# Mutations in a helical minibinder against a blue copper domain

The starting design was a 93-residue helical minibinder that lay across the loops and neighbouring strands of its target, a blue (type 1) copper domain-containing protein from Actinomycetes. All structures and outcomes here were computed, and none was checked by experiment.

Target sequence, possibly one domain of the protein: MTGDVVAIKNFAFSPATLKVTTGTTVTWTNQDTDAHTVTSAGSDGPLHSPALATHATYSYRFTKPGTYAYLCSIHPFMTAKVEVTR

Starting binder: GLSEEEKRRFLEKFQRMVDYAVENDAYEEARRGDPEEVSREKHRKARAEGLVESADSRFADRYSREDPEGFREYERELMEYMRERIRERARRR

Predicted complex (target, then binder):
Amino acid sequence: MTGDVVAIKNFAFSPATLKVTTGTTVTWTNQDTDAHTVTSAGSDGPLHSPALATHATYSYRFTKPGTYAYLCSIHPFMTAKVEVTR
Amino acid sequence: GLSEEEKRRFLEKFQRMVDYAVENDAYEEARRGDPEEVSREKHRKARAEGLVESADSRFADRYSREDPEGFREYERELMEYMRERIRERARRR
Repeated sequence: MTGDVVAIKNFAFSPATLKVTTGTTVTWTNQDTDAHTVTSAGSDGPLHSPALATHATYSYRFTKPGTYAYLCSIHPFMTAKVEVTR
Repeated sequence: GLSEEEKRRFLEKFQRMVDYAVENDAYEEARRGDPEEVSREKHRKARAEGLVESADSRFADRYSREDPEGFREYERELMEYMRERIRERARRR
């Protein structure tokens, strides 16, 4: 079993700061009844999920080091980041 | 399908939510402290003030499914708006 998991629940990303190494697949799982997205805050960021209904998931494999800020584009108070190191 | 007026109202509503977040320093508080707690607190307050409704996420779900390219354009516009508002707030400090 691989990858780290971010829960989307109670209108927040948990954990809000996730630290992984390159090659890690991160999976977001929506546990709220409201739909949410995983959307890069930067214009060139890689995260662009569709709206995720309850129990839907979105995954992305990080291959380059960096800090990847993201948010829910439906509820923009919901912010988080993934910190990727070698 | 989705009307252009519905899409415009959706964007305008979420721009107002961004305005609320910026004026209440939500992004700064998240950066300094606990983003999870800030997110939950600000969401609760915004819902109490009528800025966020359950119907919003249902519309977004439909928008994302029925017009995925348009939804991505919505997201780009919202992100640009947010970045500009954060920069403006920073200049006022």

Helices 1 to 3 surrounded the target's hydrophobic loop residues I74, P76 and F77, and helix 3 continued along the target's K9 to A16 stretch. Helix 4 met target D34, A35 and A51, while helix 5 crossed the strands bearing target T39 and L71. All mutations were in the binder, and target residues are identified as such.

## E36A

The E36A variant was predicted to bind about as well as the start. On helix 3, the glutamate had rested against target F13, S14 and A16, hydrogen bonding to the serine and the alanine's backbone. The new side chain only grazed this patch, which suggests those bonds contributed little. The start remained the running best.

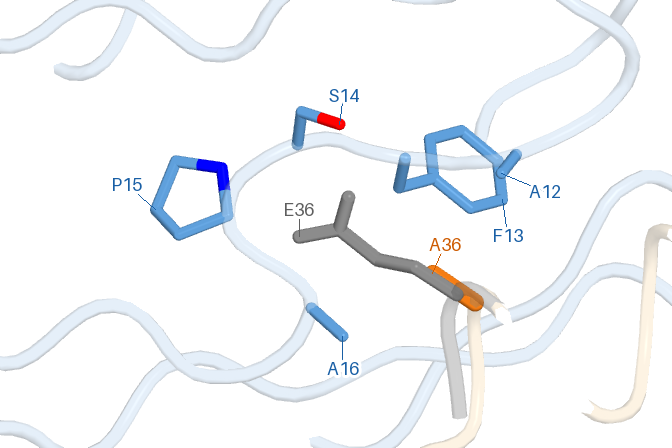
E36A beside target F13, S14 and A16, with the old side chain gray, the new one orange and target residues blue. The close-ups each come from a single predicted structure, whose polar contacts are dashed; the discussion ignores those that don't recur across predictions.

## M79N

For M79N, the prediction was improved binding. The helix 5 methionine had lain against target T39, L71 and S73. Asparagine instead sat against target A41 and G42 and hydrogen bonded to the backbone of target S40 and G42. An amide can both donate and accept hydrogen bonds, which plausibly suited the backbone available where this strand ends. This variant became the running best, and M79N was carried forward.

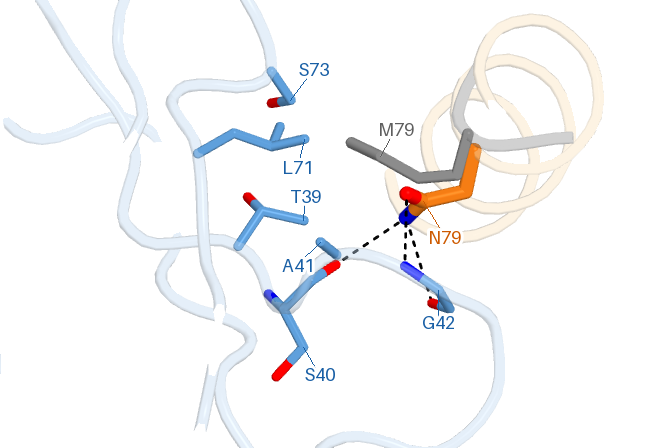
M79N with target T39, S40, A41, G42, L71 and S73.

## S39W

In the model, S39W made the binder far less sticky toward the target. The helix 3 serine had hydrogen bonded to the backbone of target F11 and F77, bridging two loops. With tryptophan, the binder could not be placed reliably, so there were no new contacts to read. Most likely the indole was too large for the space. The mutation was dropped.

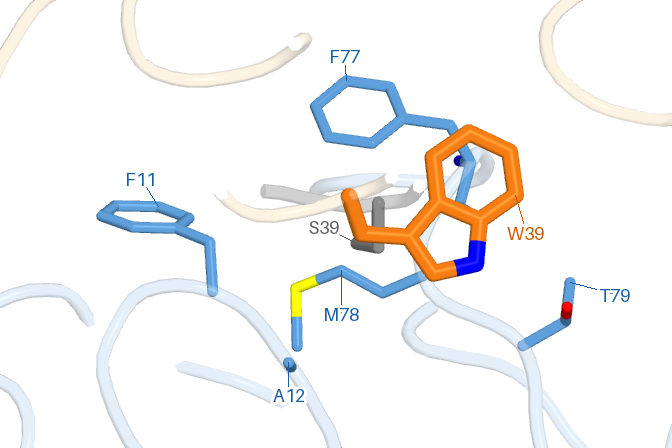
S39W with target F11, A12, F77 and M78.

## K42R, H43R and D61S

Computationally, the binder carrying K42R, H43R and D61S bound much less favorably than the running best, and it was set aside. H43 had nestled among target F11, H75 and F77; arginine kept both phenylalanines and reached the backbone of target N10, but left the histidine. R42 only brushed target F77, where lysine had packed, and S61 stayed as peripheral as the aspartate. Binder Y27 also lost its hydrogen bond to target P76. Two large charged groups may have suited this aromatic patch poorly, though neither was tested alone.

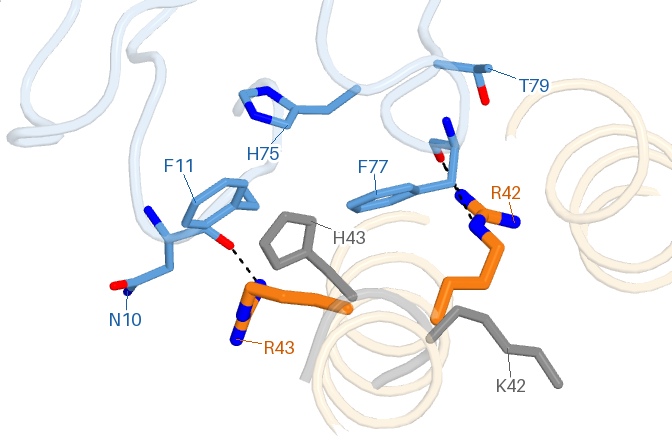
H43R and K42R with target N10, F11, H75 and F77.

## A21V, R72L and Y74S

With A21V, R72L and Y74S, predicted binding went down. Valine added target P76 to the alanine's contact with target F77, but L72 kept little of the arginine's contact with target H48. S74 lost both the packing and the backbone hydrogen bond that tyrosine had made with target S73. A loosened helix 5 was a plausible cause, and none of the three was kept.

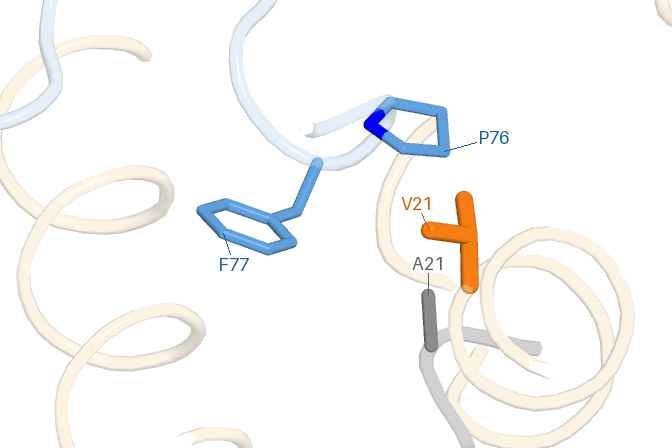
A21V with target P76 and F77.

## Y27I, S39A and D61N

The Y27I, S39A and D61N variant was predicted to bind far worse, and it was discarded. No dependable arrangement of the complex emerged. Y27 had hydrogen bonded to the backbone of target P76, and S39 to that of target F11 and F77, whereas D61 had hardly reached target A51. Removing two anchoring hydroxyls seemed the likeliest explanation, although their effects could not be separated.

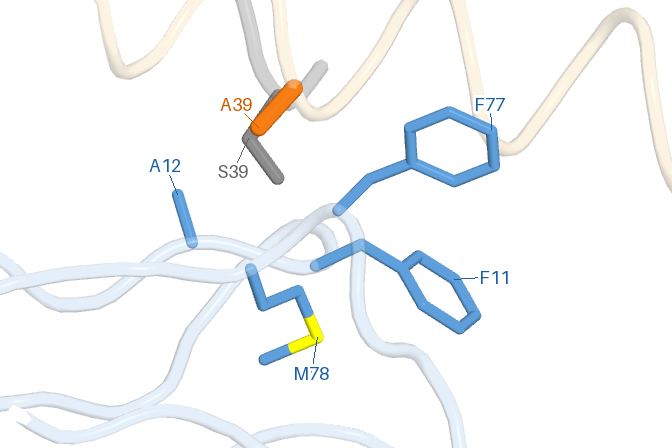
S39A with target F11, A12, F77 and M78.

## A30N, E36I and H43T

The computed verdict on A30N, E36I and H43T was much poorer binding. N30 gained hydrogen bonds to target F77 and T79, where alanine had made little contact, while I36 lay against target A12 and S14 without the glutamate's bonds. T43 kept only target F11 of the histidine's partners, and binder S39 lost its bond to that residue. Since position 36 had tolerated alanine, suspicion fell more on the other two mutations. The running best stood.

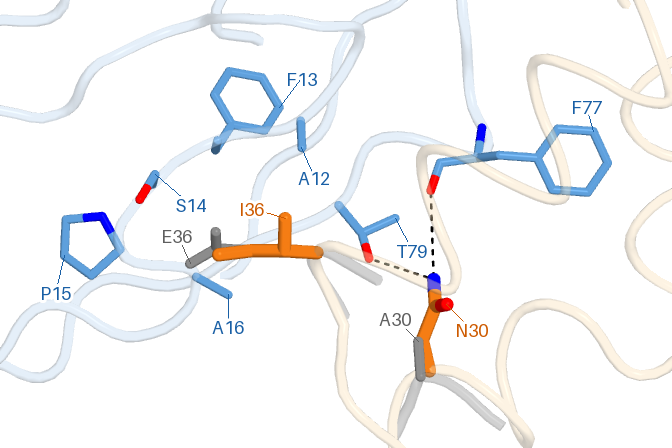
E36I and A30N with target A12, S14, F77 and T79.

## A21Y

A21Y left the modelled binder less sticky toward the target and was not kept. Tyrosine touched target F77 as alanine had, but its helix 1 neighbours lost contacts: F14 with target S73, M17 with target P76, and Y20 with target F77. The rigid ring probably nudged the helix away from the loop.

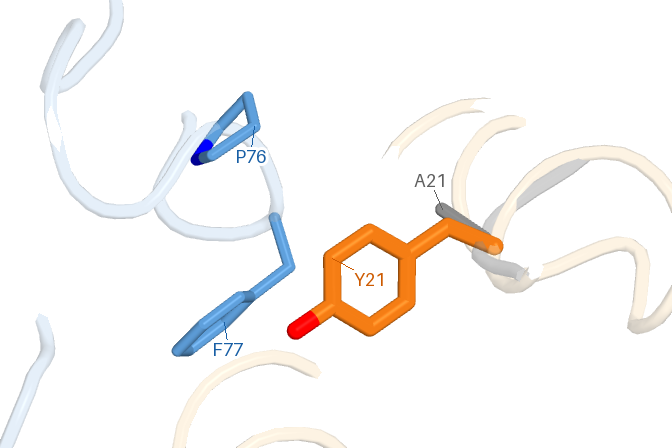
A21Y with target P76 and F77.

## F71E

In the calculation, the binder carrying F71E bound comparably to the running best, which stayed unchanged. Phenylalanine had leaned on target T37, whereas glutamate only skimmed target P50 and A51. Nearby, binder E75 traded its hydrogen bonds with target T39 and S73 for one with target H48. This part of helix 5 apparently had some freedom to rearrange.

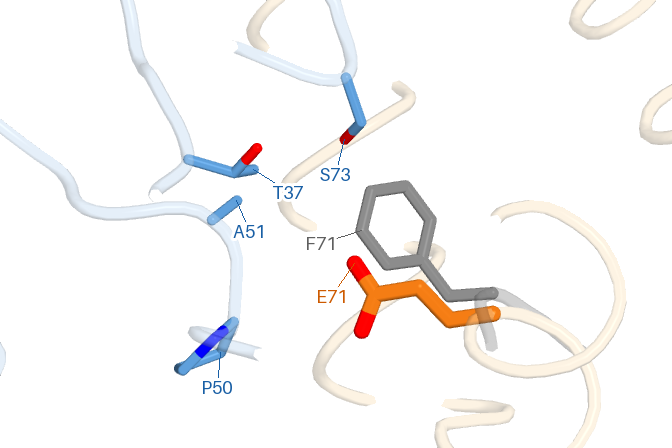
F71E with target T37, P50, A51 and S73.

## A21L, E36P and N79Q

With A21L, E36P and N79Q, predicted binding held roughly level. Glutamine preserved the asparagine's hydrogen bonds to the backbone of target S40 and G42, consistent with the amide being the useful feature. Leucine reached target P76 as well as F77, and proline kept contact with target S14 without the glutamate's bonds. None was carried forward.

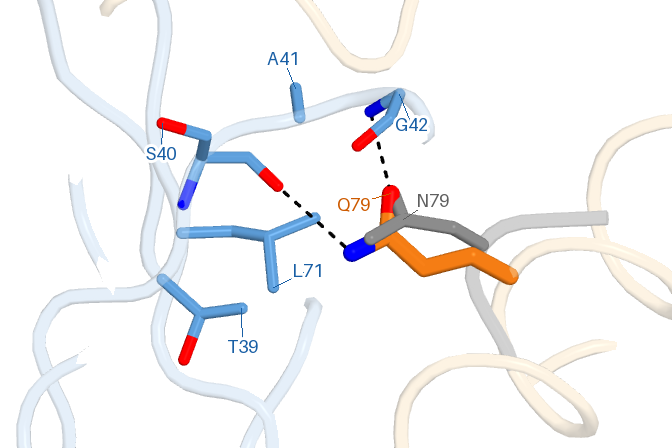
N79Q with target S40, A41 and G42.

## L78Y, N79M and M82G

The L78Y, N79M and M82G variant was expected to bind worse, and it was not retained. Methionine at 79 returned to target T39 and L71 and gave up the backbone bonds, undoing the earlier gain. L78 had touched target S73 and M82 target L71, but neither replacement held a stable contact. The reversion probably explained at least part of the decline.

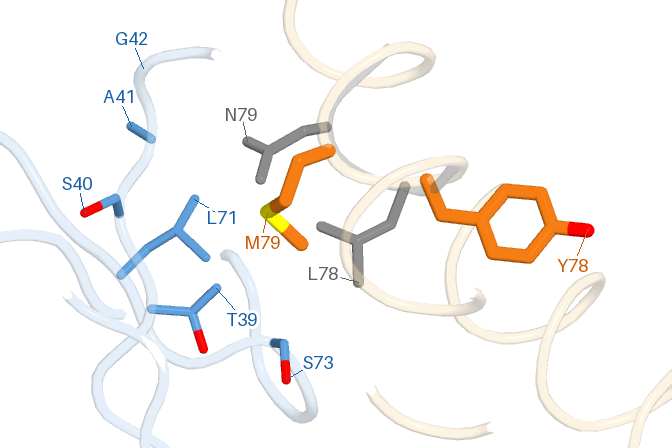
N79M and L78Y with target T39, S40, G42, L71 and S73.

## E36Q

For E36Q, the prediction was essentially unaffected binding. Glutamine kept the contacts with target F13 and S14, including the serine hydrogen bond, added target A12, and lost the bond to the backbone of target A16. As with alanine, the negative charge appeared dispensable. The running best did not change.

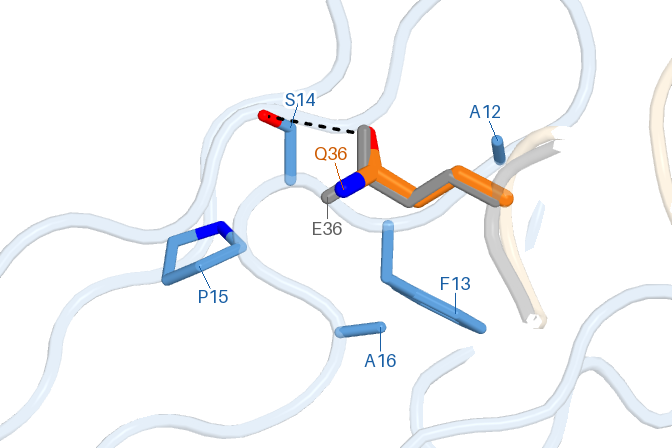
E36Q with target A12, F13, S14 and A16.

## A46Y, R72H and E75L

Together, A46Y, R72H and E75L made the binder far less sticky in the model, and they were dropped. Y46 and H72 retained their predecessors' partners, target F77 and H48 respectively. Leucine still touched target T39 but could not make the glutamate's hydrogen bonds to target T39 and S73. Those bonds had also gone in F71E without penalty, albeit with a replacement. Crowding by Y46 may therefore have contributed, particularly as binder F14 and Y20 lost contacts with the hydrophobic loop.

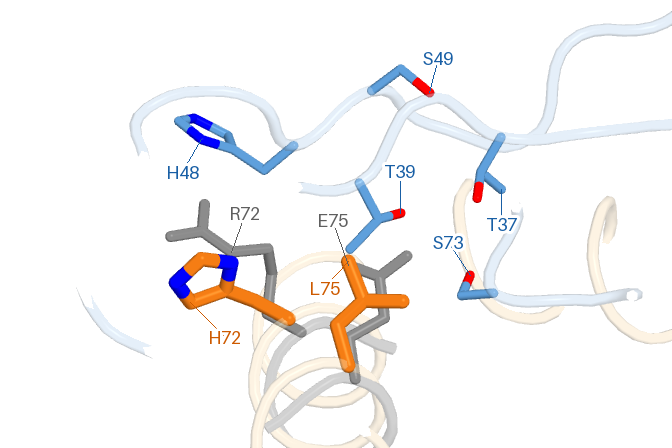
E75L and R72H with target T39, H48 and S73.

## A21W, K42Y and Y74S

Computationally, the binder with A21W, K42Y and Y74S compared very unfavorably with the running best and was rejected. Tryptophan extended beyond target F77 to T79, while binder Y27 lost its hold on target P76 and T79, suggesting displacement by the indole. Y42 scarcely met target F77, the lysine's partner, and S74 again let go of target S73. Any of these could have contributed.

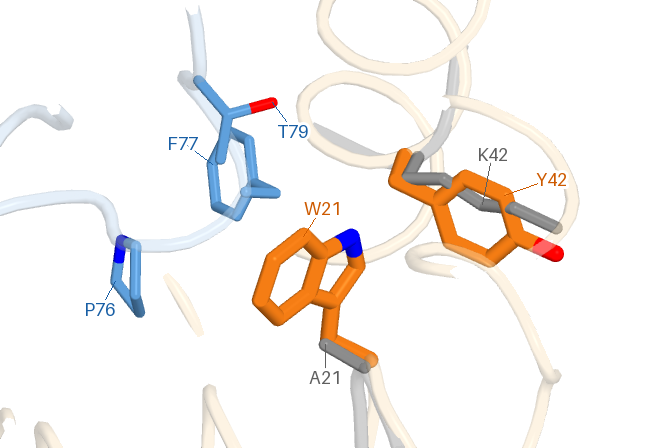
A21W and K42Y with target P76, F77 and T79.

## D61V, S64I and R72V

With D61V, S64I and R72V, predicted binding moved downward, so the running best stood. V61 remained as marginal as the aspartate. Isoleucine still touched target A51 but lacked the hydroxyl that had bonded to its backbone. V72 no longer reached target H48, and binder F71 came off target T37. These branched side chains seemed to give up contacts without supplying useful new ones.

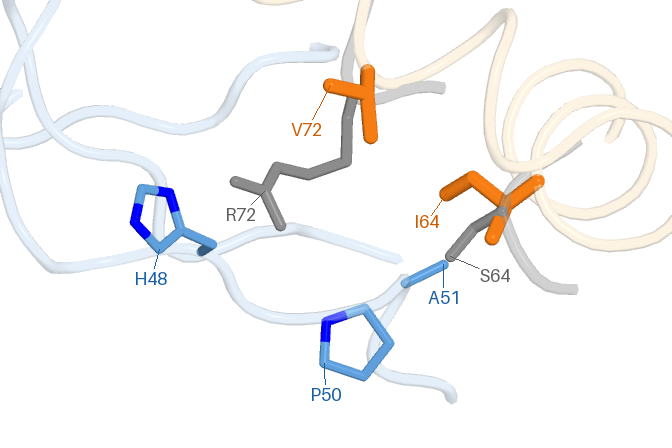
S64I and R72V with target H48, P50 and A51.

## E36Q, K42M and D61L

The E36Q, K42M and D61L variant was predicted to bind better, and it became the running best. Leucine settled against target A35, A51 and A53, a small nonpolar patch that aspartate had barely approached. Methionine kept the lysine's contact with target F77 without its charge, and Q36 lay along target A12, F13 and S14 without the glutamate's hydrogen bonds. Because E36Q alone had been neutral, the gain probably came from K42M, D61L or both.

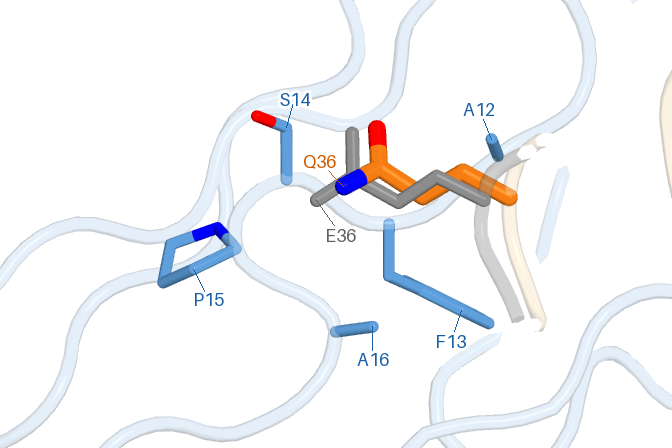
E36Q with target A12, F13, S14 and A16.

## The resulting design and what the target favors

The best design overall carried E36Q, K42M, D61L and M79N. It was predicted to bind far better than the start, with a confidently modelled interface.

Final binder: GLSEEEKRRFLEKFQRMVDYAVENDAYEEARRGDPQEVSREMHRKARAEGLVESADSRFALRYSREDPEGFREYERELNEYMRERIRERARRR

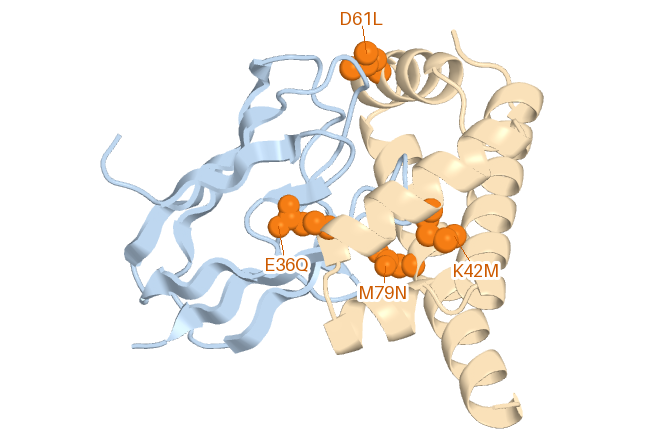
The whole final complex, with the target pale blue, the binder pale orange and the side chains that differ from the start as orange spheres.

The predictions favor a close, largely nonpolar enclosure of target I74, P76 and F77, built from binder F14, M17, V18, Y20, A21, M42 and A46. Beside it they favor tyrosine at 27 and a small serine at 39 for backbone hydrogen bonds, with histidine at 43 against the target's rings. Further out, they favor an amide at 79 for the backbone of target S40 and G42. On the weaker evidence of combined mutations, they also favor leucine at 61 over the target's alanine patch, and keeping S64, Y74 and E75. Position 36 is permissive, and 71 accepts glutamate.

The clearest things to avoid are tryptophan at 39 and a large aromatic at 21. The combined mutations also argue against arginines beside target F77, and against removing the hydroxyls that tie the binder to the target's backbone.